Student: What is the target, and where does the binder sit?

Tutor: It is an endonuclease, or possibly one domain of it, from unclassified Verrucomicrobiota. The binder, an antibody Fv, covers a strand and its neighbouring helices. All structures and binding outcomes here are computed predictions, not experimental measurements.

Student: The target sequence is: MFHVYVLRSSKNGRRYIGSCQNIADRVRQHNNGVSKATRPGIPWSFIHTETFSTRAEAVRKEQYFKTGRGRDELNRLYW

The starting design is: VH: EVQLVESGAEVKKPGASVKVSCKASGYTFTDHRITWVRQAPGQGLEWMGWIIPFSGNTNYAQRLQGRVTMTTDTSTSTAYMELRSLRSDDTAVYYCARGRFLLDGTIISQLDPWGQGTLVTVSS VL: DIQMTQSPSSLSASVGDRVTITCRASQSVYNFVNWYQQKPGKAPKLLISAASRLESGVPSRFSGSGSGTDFTLTISSLQPDDFATYYCQQMLLQPWTFGQGTKLEIK

In silico complex, binder last:
Amino acid sequence: MFHVYVLRSSKNGRRYIGSCQNIADRVRQHNNGVSKATRPGIPWSFIHTETFSTRAEAVRKEQYFKTGRGRDELNRLYW
Amino acid sequence: EVQLVESGAEVKKPGASVKVSCKASGYTFTDHRITWVRQAPGQGLEWMGWIIPFSGNTNYAQRLQGRVTMTTDTSTSTAYMELRSLRSDDTAVYYCARGRFLLDGTIISQLDPWGQGTLVTVSS
Amino acid sequence: DIQMTQSPSSLSASVGDRVTITCRASQSVYNFVNWYQQKPGKAPKLLISAASRLESGVPSRFSGSGSGTDFTLTISSLQPDDFATYYCQQMLLQPWTFGQGTKLEIK
Repeated sequence: MFHVYVLRSSKNGRRYIGSCQNIADRVRQHNNGVSKATRPGIPWSFIHTETFSTRAEAVRKEQYFKTGRGRDELNRLYW
Repeated sequence: EVQLVESGAEVKKPGASVKVSCKASGYTFTDHRITWVRQAPGQGLEWMGWIIPFSGNTNYAQRLQGRVTMTTDTSTSTAYMELRSLRSDDTAVYYCARGRFLLDGTIISQLDPWGQGTLVTVSS
Repeated sequence: DIQMTQSPSSLSASVGDRVTITCRASQSVYNFVNWYQQKPGKAPKLLISAASRLESGVPSRFSGSGSGTDFTLTISSLQPDDFATYYCQQMLLQPWTFGQGTKLEIK
């Protein structure tokens, strides 16, 4: 199973969009500072997740959330 | 007052389809998910999926993939759940619920409110 | 799928008793846990969100605690209106799974 996730920083309010197979470890890894891209925004919390049976589906959805329409969807649901 | 009002009870034969409606009021329909949850007699709650009215995007429980379709009509603030190829073990009360997310010191996700439930009985 | 395991499945208690219902997640769900009350023939009613946030209009004798994998719903002094079935639910990952329920009956 492959997961697409959206994090929100409580420090700066930014969002981060990623994908993984083990979602429970992923936000802990981000909050432990192992990823350079998310280090400035620690701490992070999940706001959105979706689960897919294939990596291709997850990658497509990750890309969707990076489009204007995908961002509008997230803004509507999550402010 | 936020309300979700569902369509009336249905009796179906195996192999048929059912479409349950859920009319929302008291909030901006396109700002929140509609989630469907069912409960077989004497059993617990089973998540079926959700729909995002703004985009039409859906997420279905894997065991229902291929048999369920969720749609909305934003002009009437109404969500629909259609379940096809009905079996006797699809007999349940079908609930819609508003999926809501908010920030109040922490991120909060919840199902509130719920519709009154729609009994669907599948019998030969 | 994340499994939510409630304990006990049922219990009998008297008015005035302190009641504790537990819920264990098969993996960390952080604080993304809700508790619902359901009476026969009625839709579930949200009591607690984010593991510990008491919903508006819910009596203060209800409380929730926990994070990660272990969660607790407590009724400090049981009232007649509290005899119902209680469900925990995680909302971190789809499917948004529920516990199997805890039926609370009058002794």

Numbering runs sequentially along each chain. What happens with heavy-chain R33→V + F101→L?

Tutor: R33 hydrogen-bonds to target H48 and Y78, and F101 rests against that same tyrosine. This candidate is a far poorer predicted binder, with no reliable placement on the target. Losing support around Y78 may be responsible, but the two mutations are not separated here.

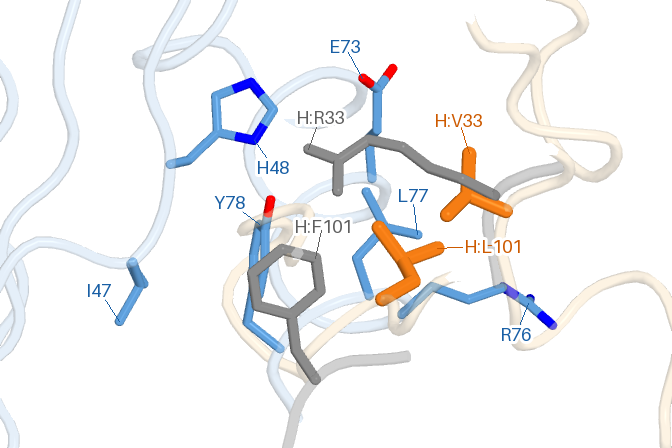
Heavy-chain R33→V + F101→L overlaid on the earlier pose, with old side chains gray, new ones orange and target residues, including H48 and Y78, blue. Each close-up shows one of several predicted models, with close polar atoms joined by dashes; the description keeps to bonds found in a majority of the models.

Student: What about heavy-chain I52→S?

Tutor: I52 lies against target E73 and L77. The mutation is expected to reduce affinity. Serine hydrogen-bonds to E73 but leaves L77, and nearby contacts rearrange: heavy-chain R33, for example, gains a salt bridge to target E50 and loses its bond to Y78. The new polar contacts apparently cannot replace the nonpolar packing.

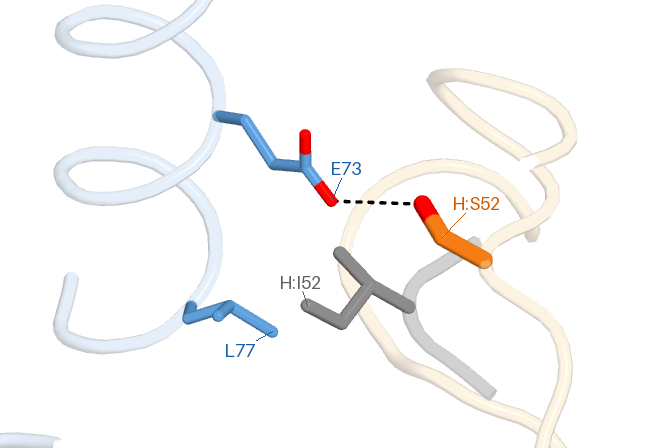
Heavy-chain I52→S beside target E73 and L77.

Student: And heavy-chain F54→Q + light-chain L93→G?

Tutor: F54 covers target D72, E73 and R76, while L93 meets target H3, I23 and T49. The pair is expected to reduce affinity sharply, and no dependable complex emerges. Stripping hydrophobic surface from two separate patches probably costs too much.

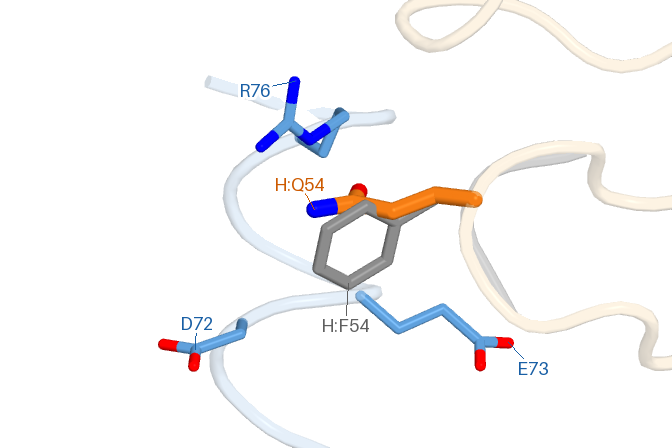
Heavy-chain F54→Q overlaid on the earlier pose near target D72, E73 and R76.

Student: What does heavy-chain R33→S do alone?

Tutor: It replaces the arginine that bonds to target H48 and Y78. The candidate is a much poorer predicted binder whose position is uncertain. Changing R33 is thus enough for a large loss, plausibly because serine cannot reach those partners.

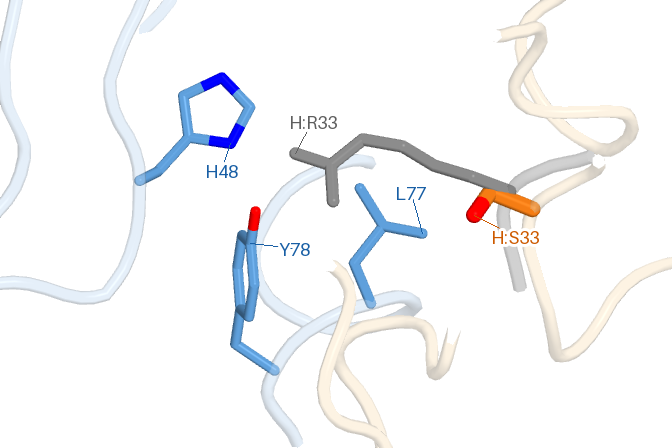
Heavy-chain R33→S overlaid on the earlier pose near target H48, L77 and Y78.

Student: How does heavy-chain I107→V + light-chain F32→H fare?

Tutor: I107 contacts target S45 and I47, and F32 leans on target F46. This is a poorer predicted binder. Valine keeps only I47 and histidine just grazes F46, although heavy-chain L103 picks up target R8. Thinner hydrophobic cover of the strand is the likely cost.

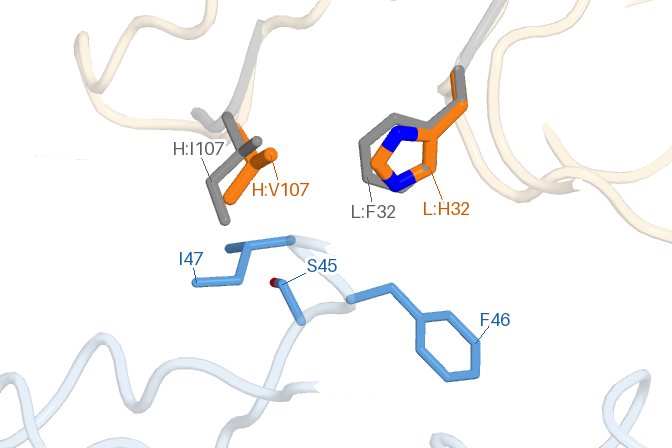
Heavy-chain I107→V + light-chain F32→H with target S45, F46 and I47.

Student: What about light-chain Q94→L?

Tutor: Q94 hydrogen-bonds to the backbone and side chain of target T49. Leucine is expected to reduce affinity greatly, leaving no trustworthy pose. Its side chain cannot form hydrogen bonds, which suggests that this part of the strand needs a polar partner.

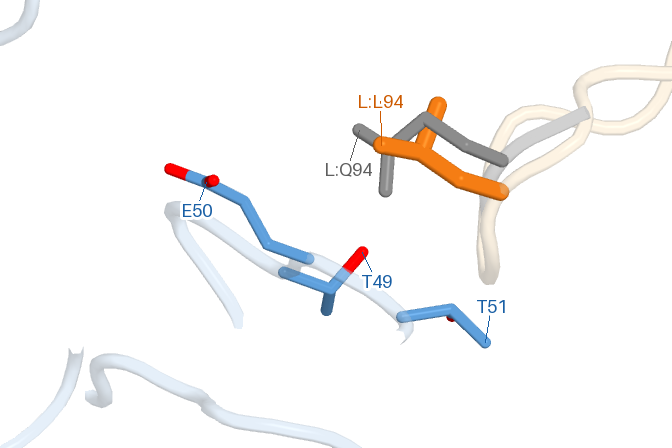
Light-chain Q94→L overlaid on the earlier pose near target T49, E50 and T51.

Student: And heavy-chain D31→E + G99→Y?

Tutor: D31 forms a salt bridge with target R76, while G99 has no stable contact. This candidate is a better predicted binder and replaces the start as the working design. E31 only brushes target R76 and L77, and Y99 lightly meets target I47 and Y78. Heavy-chain L103 gains target R8, while heavy-chain R33 loses its bond to target H48. Tyrosine may fill spare room, but these contacts do not clearly explain the gain.

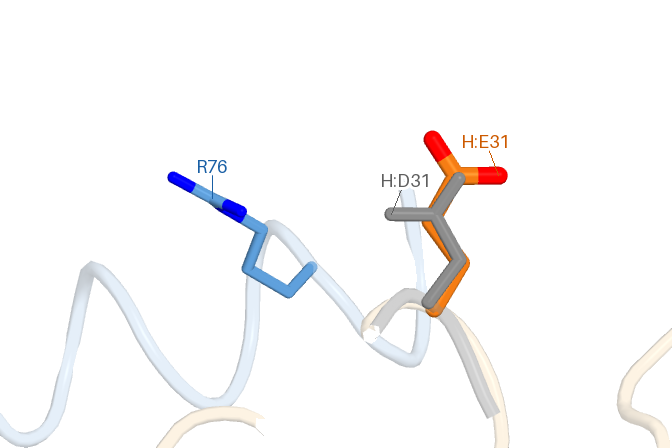
Heavy-chain D31→E beside target R76.

Student: What comes of heavy-chain S109→H + light-chain Y30→F?

Tutor: S109 has no lasting contact, and Y30 sits against target V27 and F46. The pair is expected to enhance affinity, and both mutations are carried forward. H109 settles against target I47, F30 packs against target A24 as well as V27 and F46, and light-chain L92 reaches target I23. Broader nonpolar contact probably helps, though neither mutation can be credited alone.

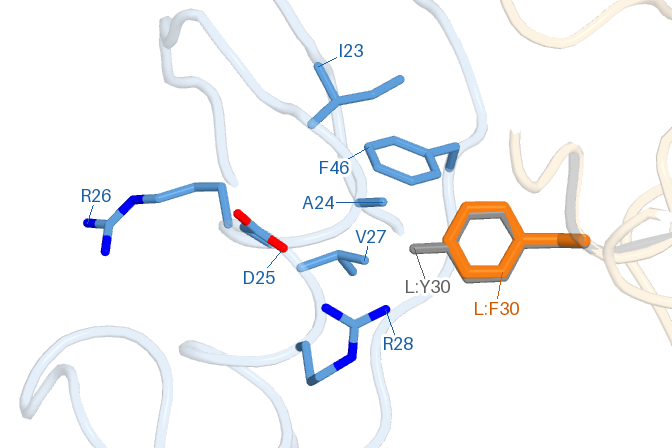
Light-chain Y30→F among target residues including I23, A24, V27 and F46.

Student: What about light-chain Q94→D?

Tutor: In the working design, Q94 hydrogen-bonds to the backbone of target T49. The mutation is expected to enhance affinity and is kept. Aspartate engages farther along the strand, touching target E50 and T51 and hydrogen-bonding to the backbone and side chain of T51. Taken with the leucine result, this suggests that well-placed hydrogen-bond acceptors matter here, even beside an acidic target residue.

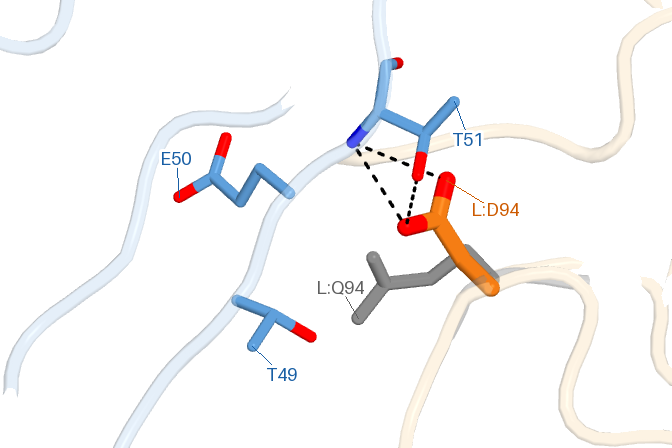
Light-chain Q94→D with target T49, E50 and T51.

Student: How about heavy-chain Y99→G + T106→R?

Tutor: Y99 now rests on target Y78, while T106 has no regular partner. The candidate is a far poorer predicted binder. Neither new residue holds a target contact. Heavy-chain R33 regains target H48, heavy-chain H109 shifts its hydrogen bond from the backbone of target F46 to that of I47, and light-chain D94 loses target E50. Removing the tyrosine ring may be costly, but the arginine could contribute too.

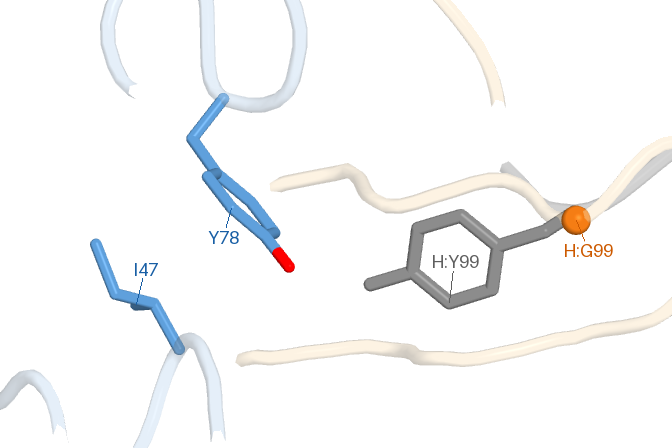
Heavy-chain Y99→G near target I47 and Y78.

Student: And heavy-chain F101→Y + I107→V?

Tutor: F101 touches target I47 and Y78, and I107 touches target S45 and I47. These mutations are expected to reduce affinity. Both new residues keep the same partners, so the contacts leave the loss unexplained. Both candidates containing I107→V fall behind, but neither isolates it.

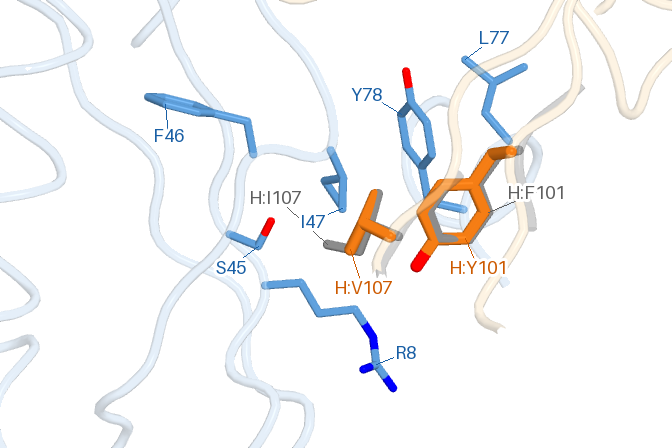
Heavy-chain F101→Y + I107→V with target residues including S45, I47 and Y78.

Student: What happens with heavy-chain S55→E + light-chain L92→G?

Tutor: S55 nestles against target E73 and hydrogen-bonds to it. L92 contacts target I23 and F46, and its backbone bonds to target T49. The result is a much poorer predicted binder. E55 gains a salt bridge to target R76 but no longer bonds to E73, and glycine keeps only the backbone bond. Heavy-chain T30 also loses target R76, and heavy-chain F54 loses target D72 and E73. The salt bridge seems insufficient to offset all this.

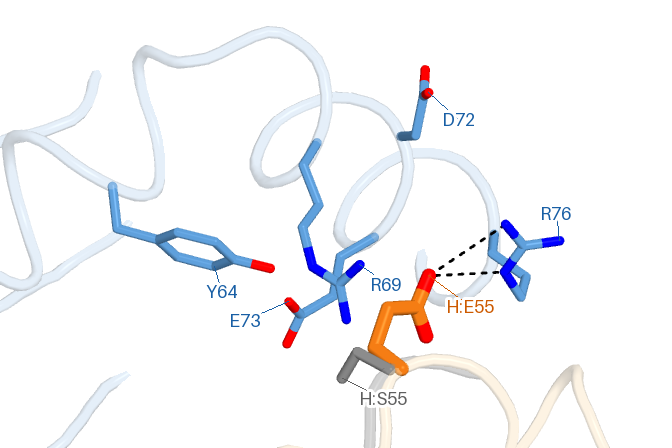
Heavy-chain S55→E with target residues including E73 and R76.

Student: What about heavy-chain S55→D + L103→F?

Tutor: S55 bonds to target E73, and L103 lies along target R8. The pair is expected to reduce affinity severely, and the binder cannot be placed with confidence. Aspartate might be repelled by E73, though the bulkier phenylalanine may also interfere.

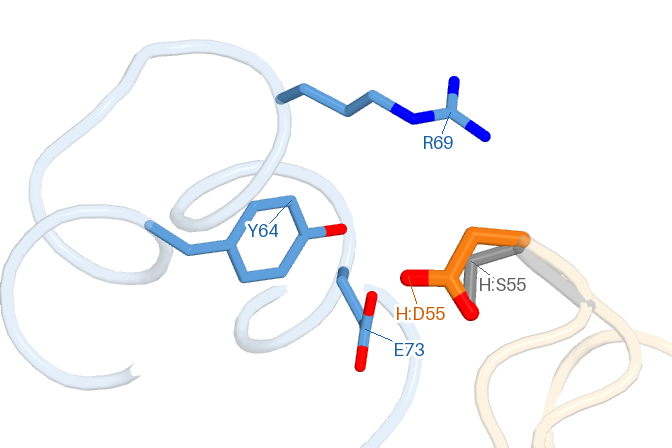
Heavy-chain S55→D overlaid on the earlier pose near target Y64, R69 and E73.

Student: And heavy-chain R33→D + L103→E?

Tutor: R33 hydrogen-bonds to target Y78, and L103 contacts target R8. This is a far poorer predicted binder, without a credible pose. The loss fits the earlier hints that heavy-chain position 33 needs arginine's reach or charge, although the glutamate's share is unknown.

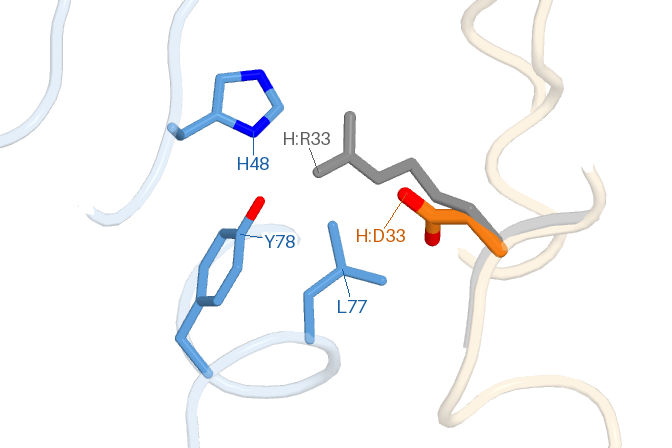
Heavy-chain R33→D overlaid on the earlier pose near target H48, L77 and Y78.

Student: How does light-chain F32→L fare?

Tutor: F32 presses against target F46. The mutation is expected to reduce affinity. Leucine still meets F46, so merely touching it seems insufficient. A flat, nonpolar ring may fit best, which would also agree with the histidine candidate.

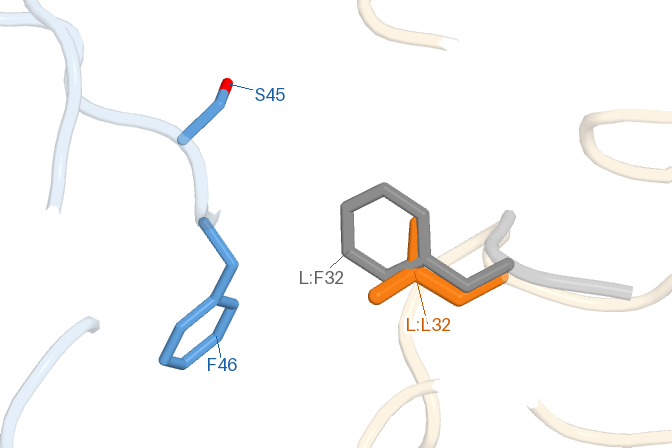
Light-chain F32→L beside target S45 and F46.

Student: What about heavy-chain F54→W + H109→I?

Tutor: F54 spans target D72, E73 and R76. H109 rests on target I47 and hydrogen-bonds to the backbone of target F46. The candidate is a much poorer predicted binder. Tryptophan adds target R69, but isoleucine loses the hydrogen bond and scarcely reaches I47. Heavy-chain Y99 also parts from target Y78, and light-chain D94 from target E50. Those losses may outweigh the larger ring's extra contact.

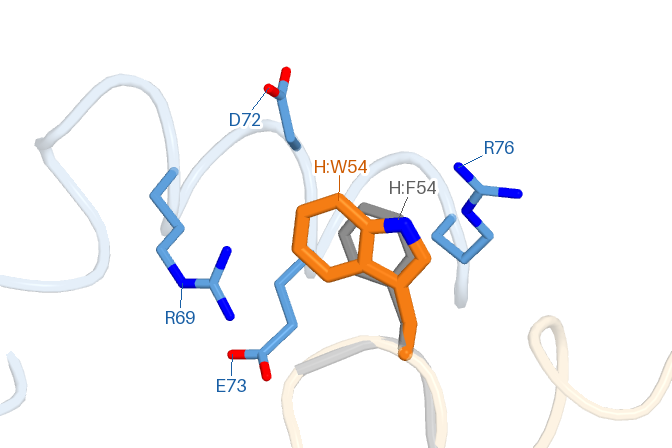
Heavy-chain F54→W with target R69, D72, E73 and R76.

Student: And heavy-chain T30→Q + H109→F?

Tutor: T30 hydrogen-bonds to target R76, while H109 engages target I47 and the F46 backbone. The pair is expected to reduce affinity greatly. Glutamine only skims R76, phenylalanine keeps I47 without the backbone bond, and heavy-chain Y99 loses target Y78. Histidine's ability to both pack and hydrogen-bond may matter, though each of its replacements comes with another mutation.

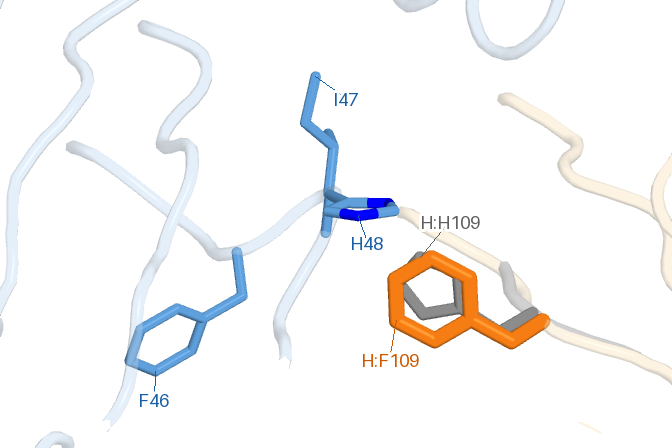
Heavy-chain H109→F beside target F46, I47 and H48.

Student: Which design comes out best overall?

Tutor: It combines heavy-chain D31→E + G99→Y + S109→H with light-chain Y30→F + Q94→D. It is a far better predicted binder than the start, and its interface is modelled with confidence.

Its sequence is: VH: EVQLVESGAEVKKPGASVKVSCKASGYTFTEHRITWVRQAPGQGLEWMGWIIPFSGNTNYAQRLQGRVTMTTDTSTSTAYMELRSLRSDDTAVYYCARYRFLLDGTIIHQLDPWGQGTLVTVSS VL: DIQMTQSPSSLSASVGDRVTITCRASQSVFNFVNWYQQKPGKAPKLLISAASRLESGVPSRFSGSGSGTDFTLTISSLQPDDFATYYCQQMLLDPWTFGQGTKLEIK

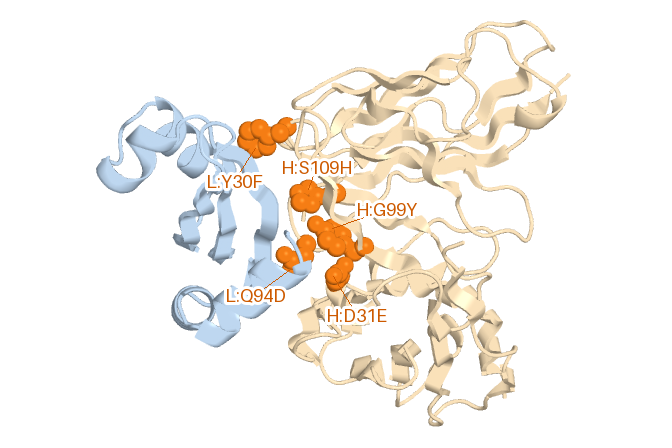
The whole final complex, with the target pale blue, the binder pale orange and side chains that differ from the start as orange spheres.

Student: So what does this target want from a binder?

Tutor: The predictions favor nonpolar cover around target F46 and I47, combined with hydrogen bonds along that strand. Light-chain F30, F32, L92 and L93 cover the patch around target I23 and F46, with phenylalanine preferred to leucine at 32. Heavy-chain Y99, F101 and I107 supply rings and branched bulk around target I47 and Y78. Heavy-chain H109 and light-chain D94 offer polar groups to the strand's backbone, and aspartate at light-chain 94 is the only gain shown in isolation.

Toward the target's C-terminal end, they favor a long arginine at heavy-chain 33 for target Y78, hydrophobic heavy-chain I52 and F54 against the helix, and neutral polar heavy-chain T30, S55 and N57 for target R76, E73 and Y64.

They argue against shortening heavy-chain R33 or I52, or putting leucine at light-chain 94. Less certainly, because the mutations come in pairs, they also disfavor acids at heavy-chain 55, purely nonpolar side chains at heavy-chain 109, and glycine in place of heavy-chain Y99 or light-chain L92 or L93.